The target is methylmalonyl-CoA epimerase from a Latescibacteria bacterium.

Target sequence: MNRRLEAIDHIGVAVPNLEEAKKIFCGALGIPCVEEKTVPERGVKIAFLSTGNTTIELLEGIGENSPVSKFVSQRGPGVHHLCFEVADIASTLSELGESGVQLVDTVARTGAEGKPVAFLHPKSTAGVLVELIEK

Starting minibinder sequence: MEKEEYIKKLDEYVKFLEENIDKLSKDEKWKVFGDFNDLIFKFDDEINDIELFQYYADKLKYLAEKAGIDIEFYPL

Here is the predicted structure of the unmutated complex.
């Protein structure tokens, strides 16, 4: 039986301070940080942590009005989103919509890595923001 | 808030951004786009009109691209 959603591509975790979060995740928990980026167009600093089979992205907002900063101020730190790989994003979006899943993106858009991505509406996924990526 | 009042407020955000996008600082863009996004999701939660939700979500995405920012959708 074929799955609609495949592997977890990454888990985004919003934190108020990237260096402090790294002390726990990379230090105490021993999850290697393999890359860091500052992405001004998204208002975010990202640390990429490899668990071997997926990536945890620690996200710190740049500026108090950026999306990650708003998330932390309104909800506290925590899991911001889950991103799943899909084999065919267009057919997956169509099938999910027909199944009653509300979509934020009915048509995939180009993500930060140049790959097709789309967001589901969190009200259909228990308040969790879910992203799909076609690799 | 009633559906028509939501639509008026959402249309005001669209018009404001269309007229002023080149006049806003980066921090001001984050504030306005963030507030617009918040209102779109609140509208959807209370009114649950999928077609209008998609219309305003698409407007927001188009305007954010013109503004040179990438704004993520997230629940409130």
């Amino acid at each position: 039986m074929n799955r609609r959603l495949e592997a977890i591509d990454h888990i985004g975790v919003a934190v108020p301070n990237l260096e402090e979060a790294k002390k726990i995740f990379c230090g105490a928990l021993g999850i290697p940080c393999v890359e860091e980026k500052t992405v001004p167009e998204r208002g975010v600093k990202i640390a990429f942590l490899s668990t071997g089979n997926t990536t945890i992205e620690l996200l710190e907002g740049i500026g108090e009005n950026s999306p990650v900063s708003k998330f932390v101020s309104q909800r506290g730190p925590g899991v911001h989103h889950l991103c799943f790989e899909v084999a065919d994003i267009a057919s997956t979006l169509s099938e999910l919509g027909e199944s009653g899943v509300q979509l934020v993106d009915t048509v995939a858009r180009t993500g930060a890595e140049g790959k097709p991505v789309a967001f589901l509406h969190p009200k259909s996924t228990a308040g969790v923001l879910v992203e799909l990526i076609e690799k | 808030m009633e559906k028509e009042e939501y639509i008026k407020k959402l249309d005001e955000y669209v018009k404001f951004l269309e007229e002023n996008i080149d006049k806003l600082s980066k921090d001001e863009k984050w504030k306005v786009f963030g507030d617009f996004n918040d209102l779109i999701f609140k509208f959807d939660d209370e009114i649950n009109d999928i077609e209008l939700f998609q219309y305003y979500a698409d407007k927001l995405k188009y305007l954010a691209e013109k503004a040179g920012i990438d704004i993520e959708f997230y629940p409130l």

All structures and outcomes here are computed predictions, and none comes from an experiment.

## Mutant 1

What does K9I/K29L/W30F/I69L, spanning the binder's first two helices and its tail, do to the starting design?

Prediction: Expected affinity is about the same, so the parent, the best design so far, stays. Binder positions 9 and 29 make no lasting target contact either way. Phe30 covers much the same patch as tryptophan, including target Arg42 and Asn65 to Pro67, while Leu69 settles against target Glu41. A smaller aromatic ring seems acceptable here.

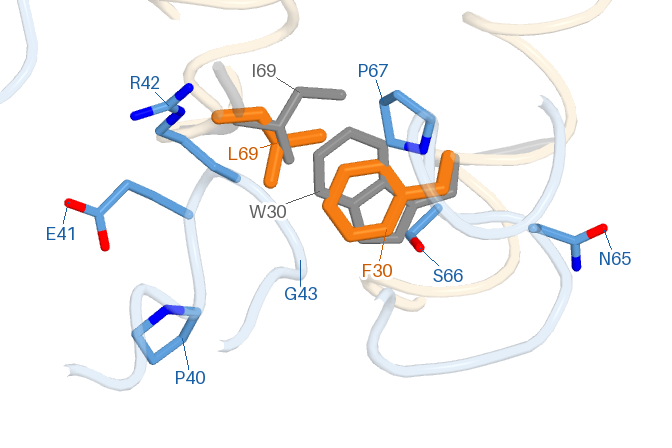
W30F and I69L near target Glu41, Arg42 and Pro67, with old side chains gray, new ones orange and target residues blue. These views use one predicted model apiece and draw its polar contacts as dashes; only those that persist from model to model count as bonds in the text.

## Mutant 2

How does G34L/N48L/F53L/L76I, with mutations from helix 2 to the C-terminus, fare?

Prediction: The modelled interface deteriorates sharply, and the parent is kept. In the parent, Asn48 hydrogen-bonds to target Lys123, which leucine's side chain cannot do, and Phe53 rests on target His121. Gly34 lies near target Lys70, where bulk might not fit. The mutant has no reliable placement, so the cause remains open.

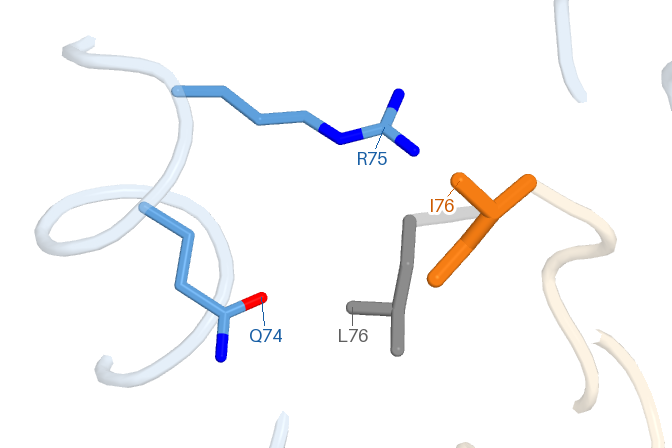
L76I near target Gln74 and Arg75, with the mutant overlaid on the parent's pose.

## Mutant 3

What follows from D35A/D45E/D70Y/L76R, in helix 2 and the tail?

Prediction: Binding is expected to change little, and the parent stands. Tyr70 gives up aspartate's salt bridge to target Arg42, but lies against Arg42 and Arg109 and keeps the backbone hydrogen bond to target Glu41. Packing may compensate for the lost charge pair. The other mutated positions hardly reach the target.

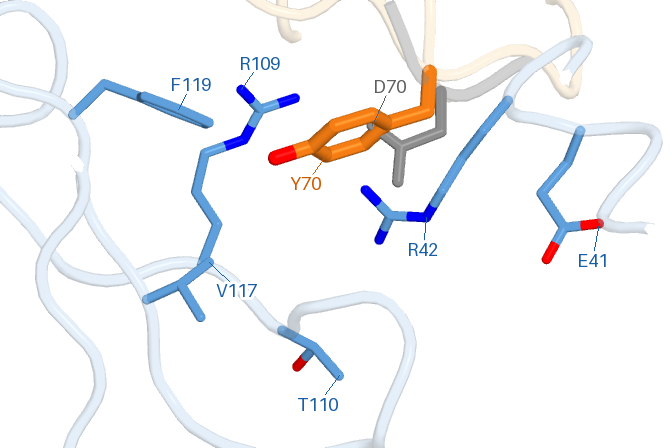
D70Y beside target Glu41, Arg42 and Arg109.

## Mutant 4

What happens with P75Y, at the binder's penultimate residue?

Prediction: Predicted affinity is much higher, and this mutant becomes the parent. Proline leaned on target Arg75. Tyrosine instead lies against target Val104, Phe119 and Leu129 and hydrogen-bonds to Arg109. Covering this hydrophobic patch with a large ring probably explains the gain, and removing proline may also free the tail to reach it.

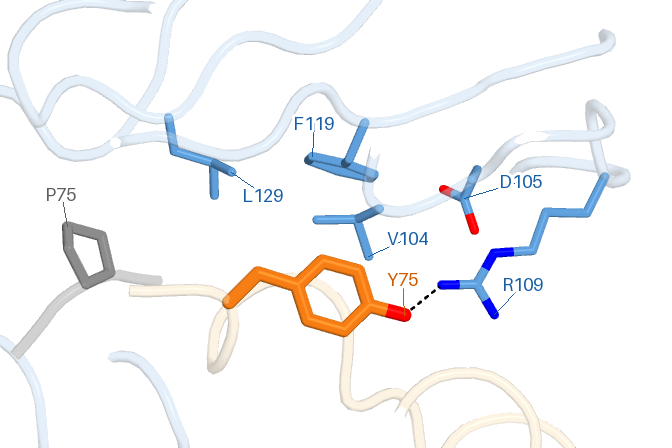
P75Y by target Val104, Arg109, Phe119 and Leu129, with the old binder overlaid on the new pose.

## Mutant 5

How does the new parent respond to Q54M/E72R/Y75H/L76K, in helix 3 and the tail?

Prediction: The set is expected to hurt badly and is dropped. No dependable complex emerges, so only the parent's contacts offer clues. Arg72 reverses a charge that paired with target Arg42 and Arg109, while His75 and Lys76 put more polar groups where hydrophobic packing was. Met54 cannot replace glutamine's hydrogen bond to the target Val104 backbone. Any of these could contribute.

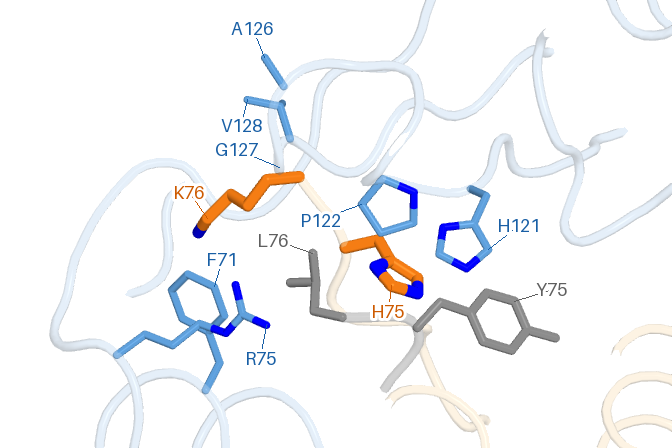
L76K and Y75H near target Phe71, Arg75 and Pro122, with the mutant overlaid on the parent's pose.

## Mutant 6

What does L76N do at the binder's C-terminus?

Prediction: It is expected to enhance affinity and is carried forward. Like leucine, asparagine touches target Phe71, His80 and Leu129, though it loses Pro122. It hydrogen-bonds to target Arg75, as leucine's backbone did, and newly to the His80 backbone. A small amide may suit this partly polar site. The binder's Tyr75 loses its hydrogen bond to target Arg109, so that bond appears dispensable.

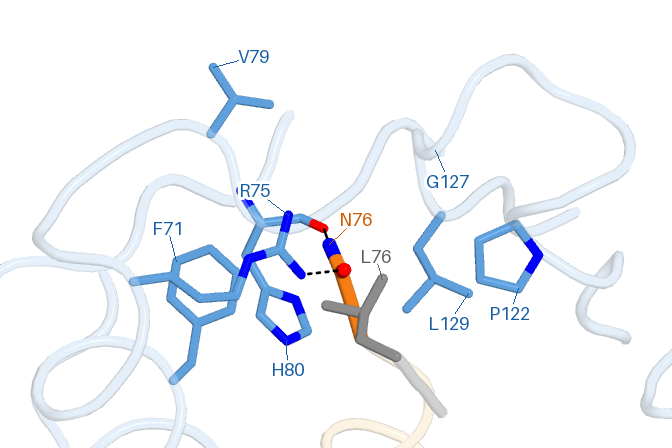
L76N among target Phe71, Arg75, His80 and Leu129.

## Mutant 7

What is the effect of W30M, in helix 2?

Prediction: It is predicted to impair binding severely, so Trp30 stays. Tryptophan spans target Arg42, Gly43, Asn65 and Ser66, whereas methionine reaches only Asn65. The binder's Tyr74 also loses its hold on target Asn65, Ser66 and Lys70. Since phenylalanine was tolerated in mutant 1, this surface probably needs a broad, flat ring more than hydrophobicity alone.

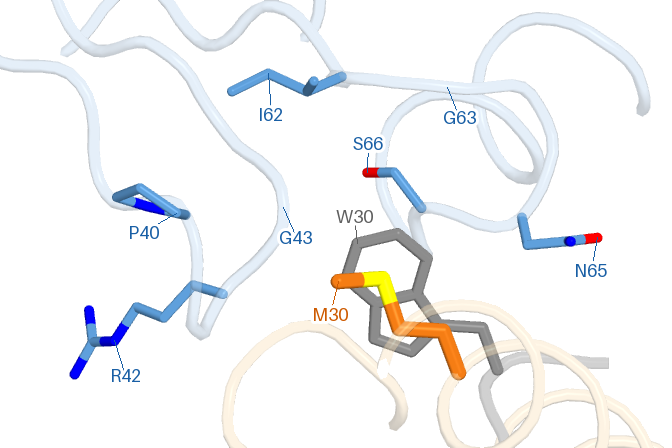
W30M near target Arg42, Gly43, Asn65 and Ser66.

## Mutant 8

And what of F73L, in the tail?

Prediction: The modelled interface is about as good as before, and the parent remains. Leucine loses the ring's contacts with target Arg42, Leu59 and His81, but still meets Pro67 and His80 and keeps the backbone hydrogen bond to His80. Those retained contacts may be the ones that matter.

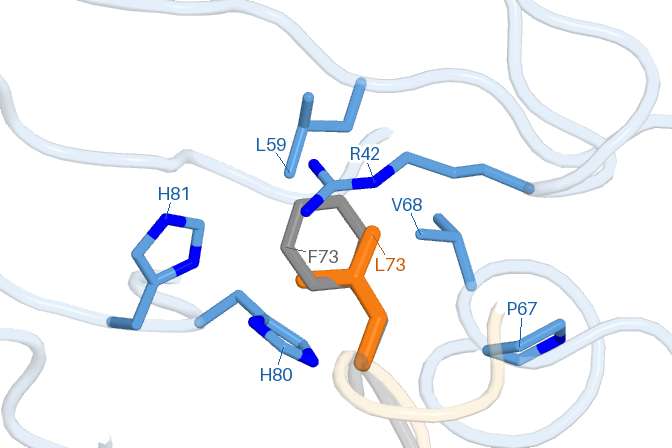
F73L among target Arg42, Leu59, Pro67, His80 and His81.

## Mutant 9

What comes of E2S/D45Y/E65D/E72S, scattered along the binder?

Prediction: The combination is expected to help, and all four mutations enter the parent. Tyr45 lies against target His121 and Lys123, where aspartate had no lasting contact. Ser72 stays by target Phe119 but gives up the salt bridges to Arg42 and Arg109, while the binder's Asp65 forms a new one with Arg109. Position 2 stays off the interface. Added packing and the relocated charge pair are plausible contributors, but neither is tested alone.

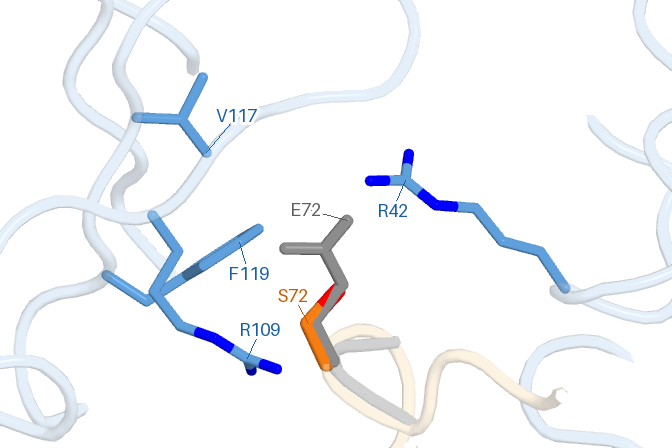
E72S near target Arg42, Arg109 and Phe119.

## Mutant 10

Does K31R, in helix 2, make a difference?

Prediction: Expected affinity holds level, and Lys31 is retained. Both long, positively charged side chains rest on target Asn65, and arginine finds no additional partner.

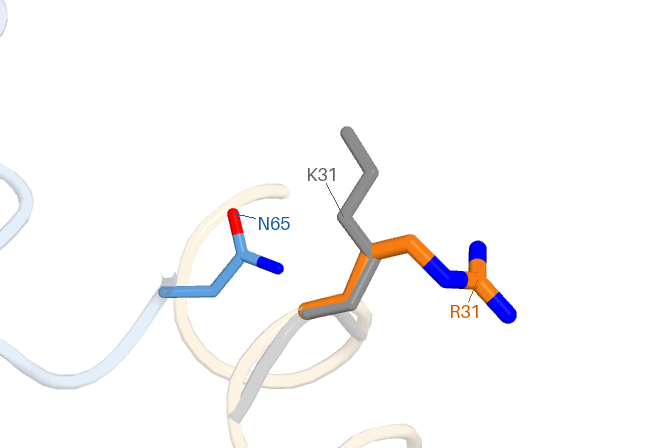
K31R beside target Asn65.

## Mutant 11

How does Y74M, in the tail, compare with the parent?

Prediction: Predicted binding is essentially unchanged, so Tyr74 stays. Tyrosine hydrogen-bonds to the target Asn65 backbone and touches Ser66, Pro67 and Lys70, while methionine keeps only Pro67. The binder's Gly34 and Asp35 also lose their bonds to target Lys70. The contacts do not explain why these losses cost so little.

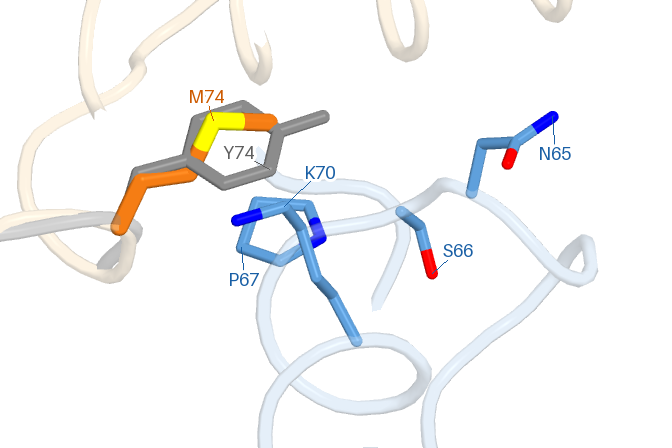
Y74M near target Asn65, Ser66, Pro67 and Lys70.

## Mutant 12

What about Y75Q, one position along?

Prediction: Predicted affinity is far lower, and the mutation is discarded. Glutamine leaves target Val104, Phe119 and Leu129 for Phe71 and Arg75, and the binder's Asp65 loses its salt bridge to target Arg109. Like the original proline, it misses the hydrophobic patch, which supports the idea that covering it is tyrosine's main contribution.

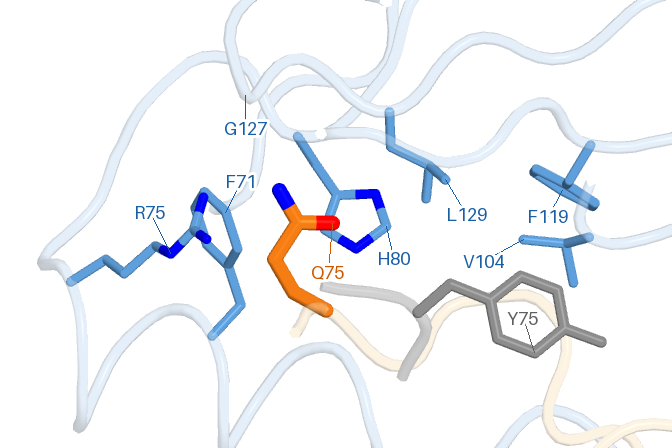
Y75Q with target Phe71, Arg75, Val104, Phe119 and Leu129.

## Mutant 13

Where does D35Q/N48L/Q54M/F73Q, running from helix 2 to the tail, lead?

Prediction: It is expected to reduce affinity greatly, leaving the parent in place. The mutations remove groups that bond to target Lys70, Lys123 and the Val104 backbone, and make the well-packed position 73 polar. N48L and Q54M each appeared in an earlier set that fared poorly, but neither is isolated, and this mutant's placement is too uncertain to assign blame.

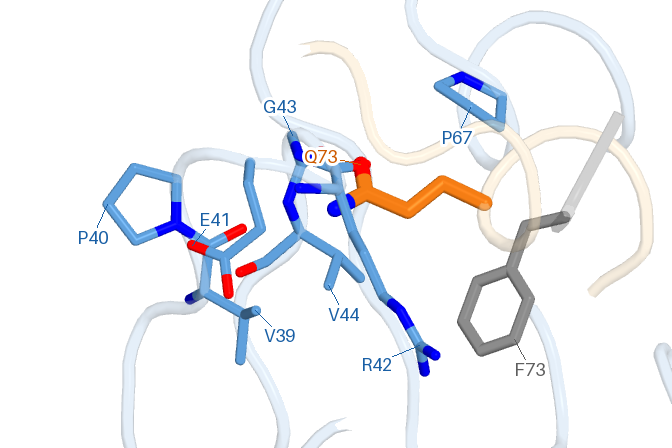
F73Q near target Arg42 and Pro67, with the mutant overlaid on the parent's pose.

## Mutant 14

What does Q54H do in helix 3?

Prediction: The modelled interface neither improves nor deteriorates appreciably, and Gln54 is kept. Histidine hydrogen-bonds to the backbone of target Leu103 instead of Val104, and touches Thr106. Either polar side chain can apparently satisfy this stretch of exposed backbone.

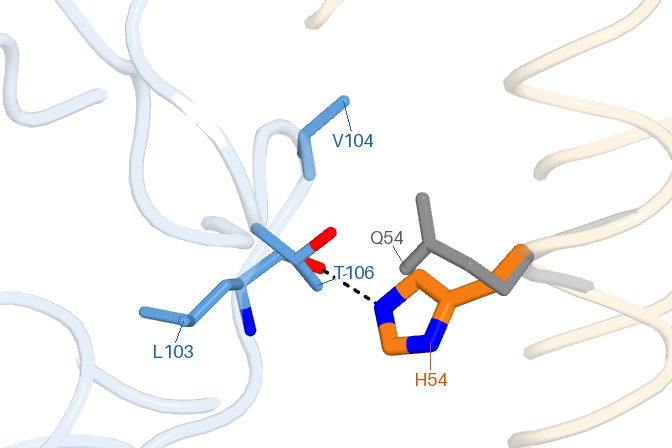
Q54H beside target Leu103, Val104 and Thr106.

## Mutant 15

What results from I50L, earlier in the same helix?

Prediction: No real change in affinity is expected, so the parent stays. Isoleucine only grazes target Gln102, and leucine sits more fully against it. A little extra hydrophobic contact with a polar residue probably offers little.

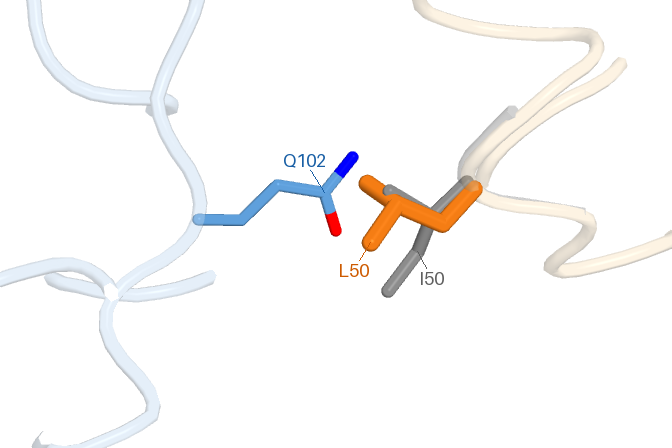
I50L beside target Gln102.

## Mutant 16

How does W30Y/D38Q/F53Q/I69R, in helices 2 and 3 and the tail, turn out?

Prediction: It is predicted to impair binding heavily and is set aside. Gln38 removes the charge that paired with target Lys70, and Gln53 removes a ring from target Val104 and His121. Arg69 adds positive charge near target Glu41 and Arg42. With no trustworthy pose and several changes at once, the result cannot show whether tyrosine suits position 30.

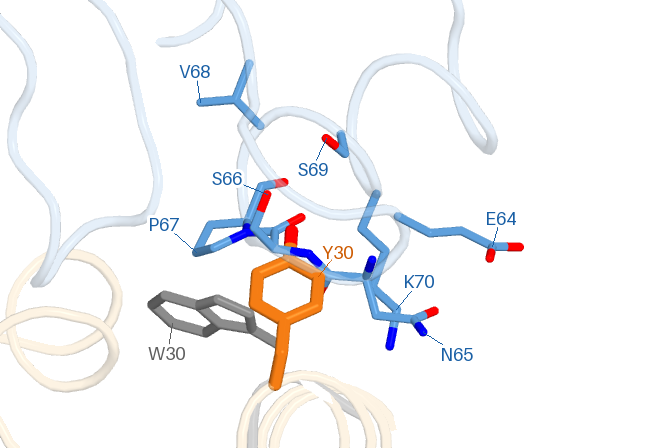
W30Y near target Asn65, Ser66 and Pro67, with the mutant overlaid on the parent's pose.

## What the predictions favor

The best design is mutant 9, which carries E2S/D45Y/E65D/E72S/P75Y/L76N and is predicted to bind far better than the start.

Final sequence: MSKEEYIKKLDEYVKFLEENIDKLSKDEKWKVFGDFNDLIFKFDYEINDIELFQYYADKLKYLADKAGIDISFYYN

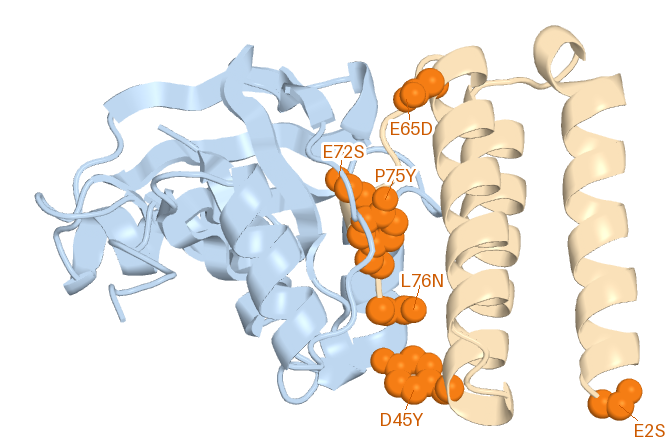
The final complex, with the target pale blue, the binder pale orange and side chains that differ from the start as orange spheres.

The predictions most clearly favor two aromatic anchors on the binder: tyrosine at 75, over target Val104, Phe119 and Leu129, and tryptophan or perhaps phenylalanine at 30, over target Arg42 and Asn65 to Pro67. They also prefer asparagine to leucine at 76, beside target Arg75 and His80. Position 73 accepts phenylalanine or leucine, 74 tyrosine or methionine, and 54 glutamine or histidine.

Other support is seen in the models but not tested singly. The binder's Phe41, Tyr45 and Phe53 gather around target His121. Its acidic residues meet the target's positive charges: Asp35 and Asp38 with Lys70, Asp44 with Lys123, Asp65 with Arg109, and Asp70 with Arg42.

The predictions argue against methionine at 30, against proline or glutamine at 75, and against stripping several hydrogen bonds, charge pairs and rings from the interface at once.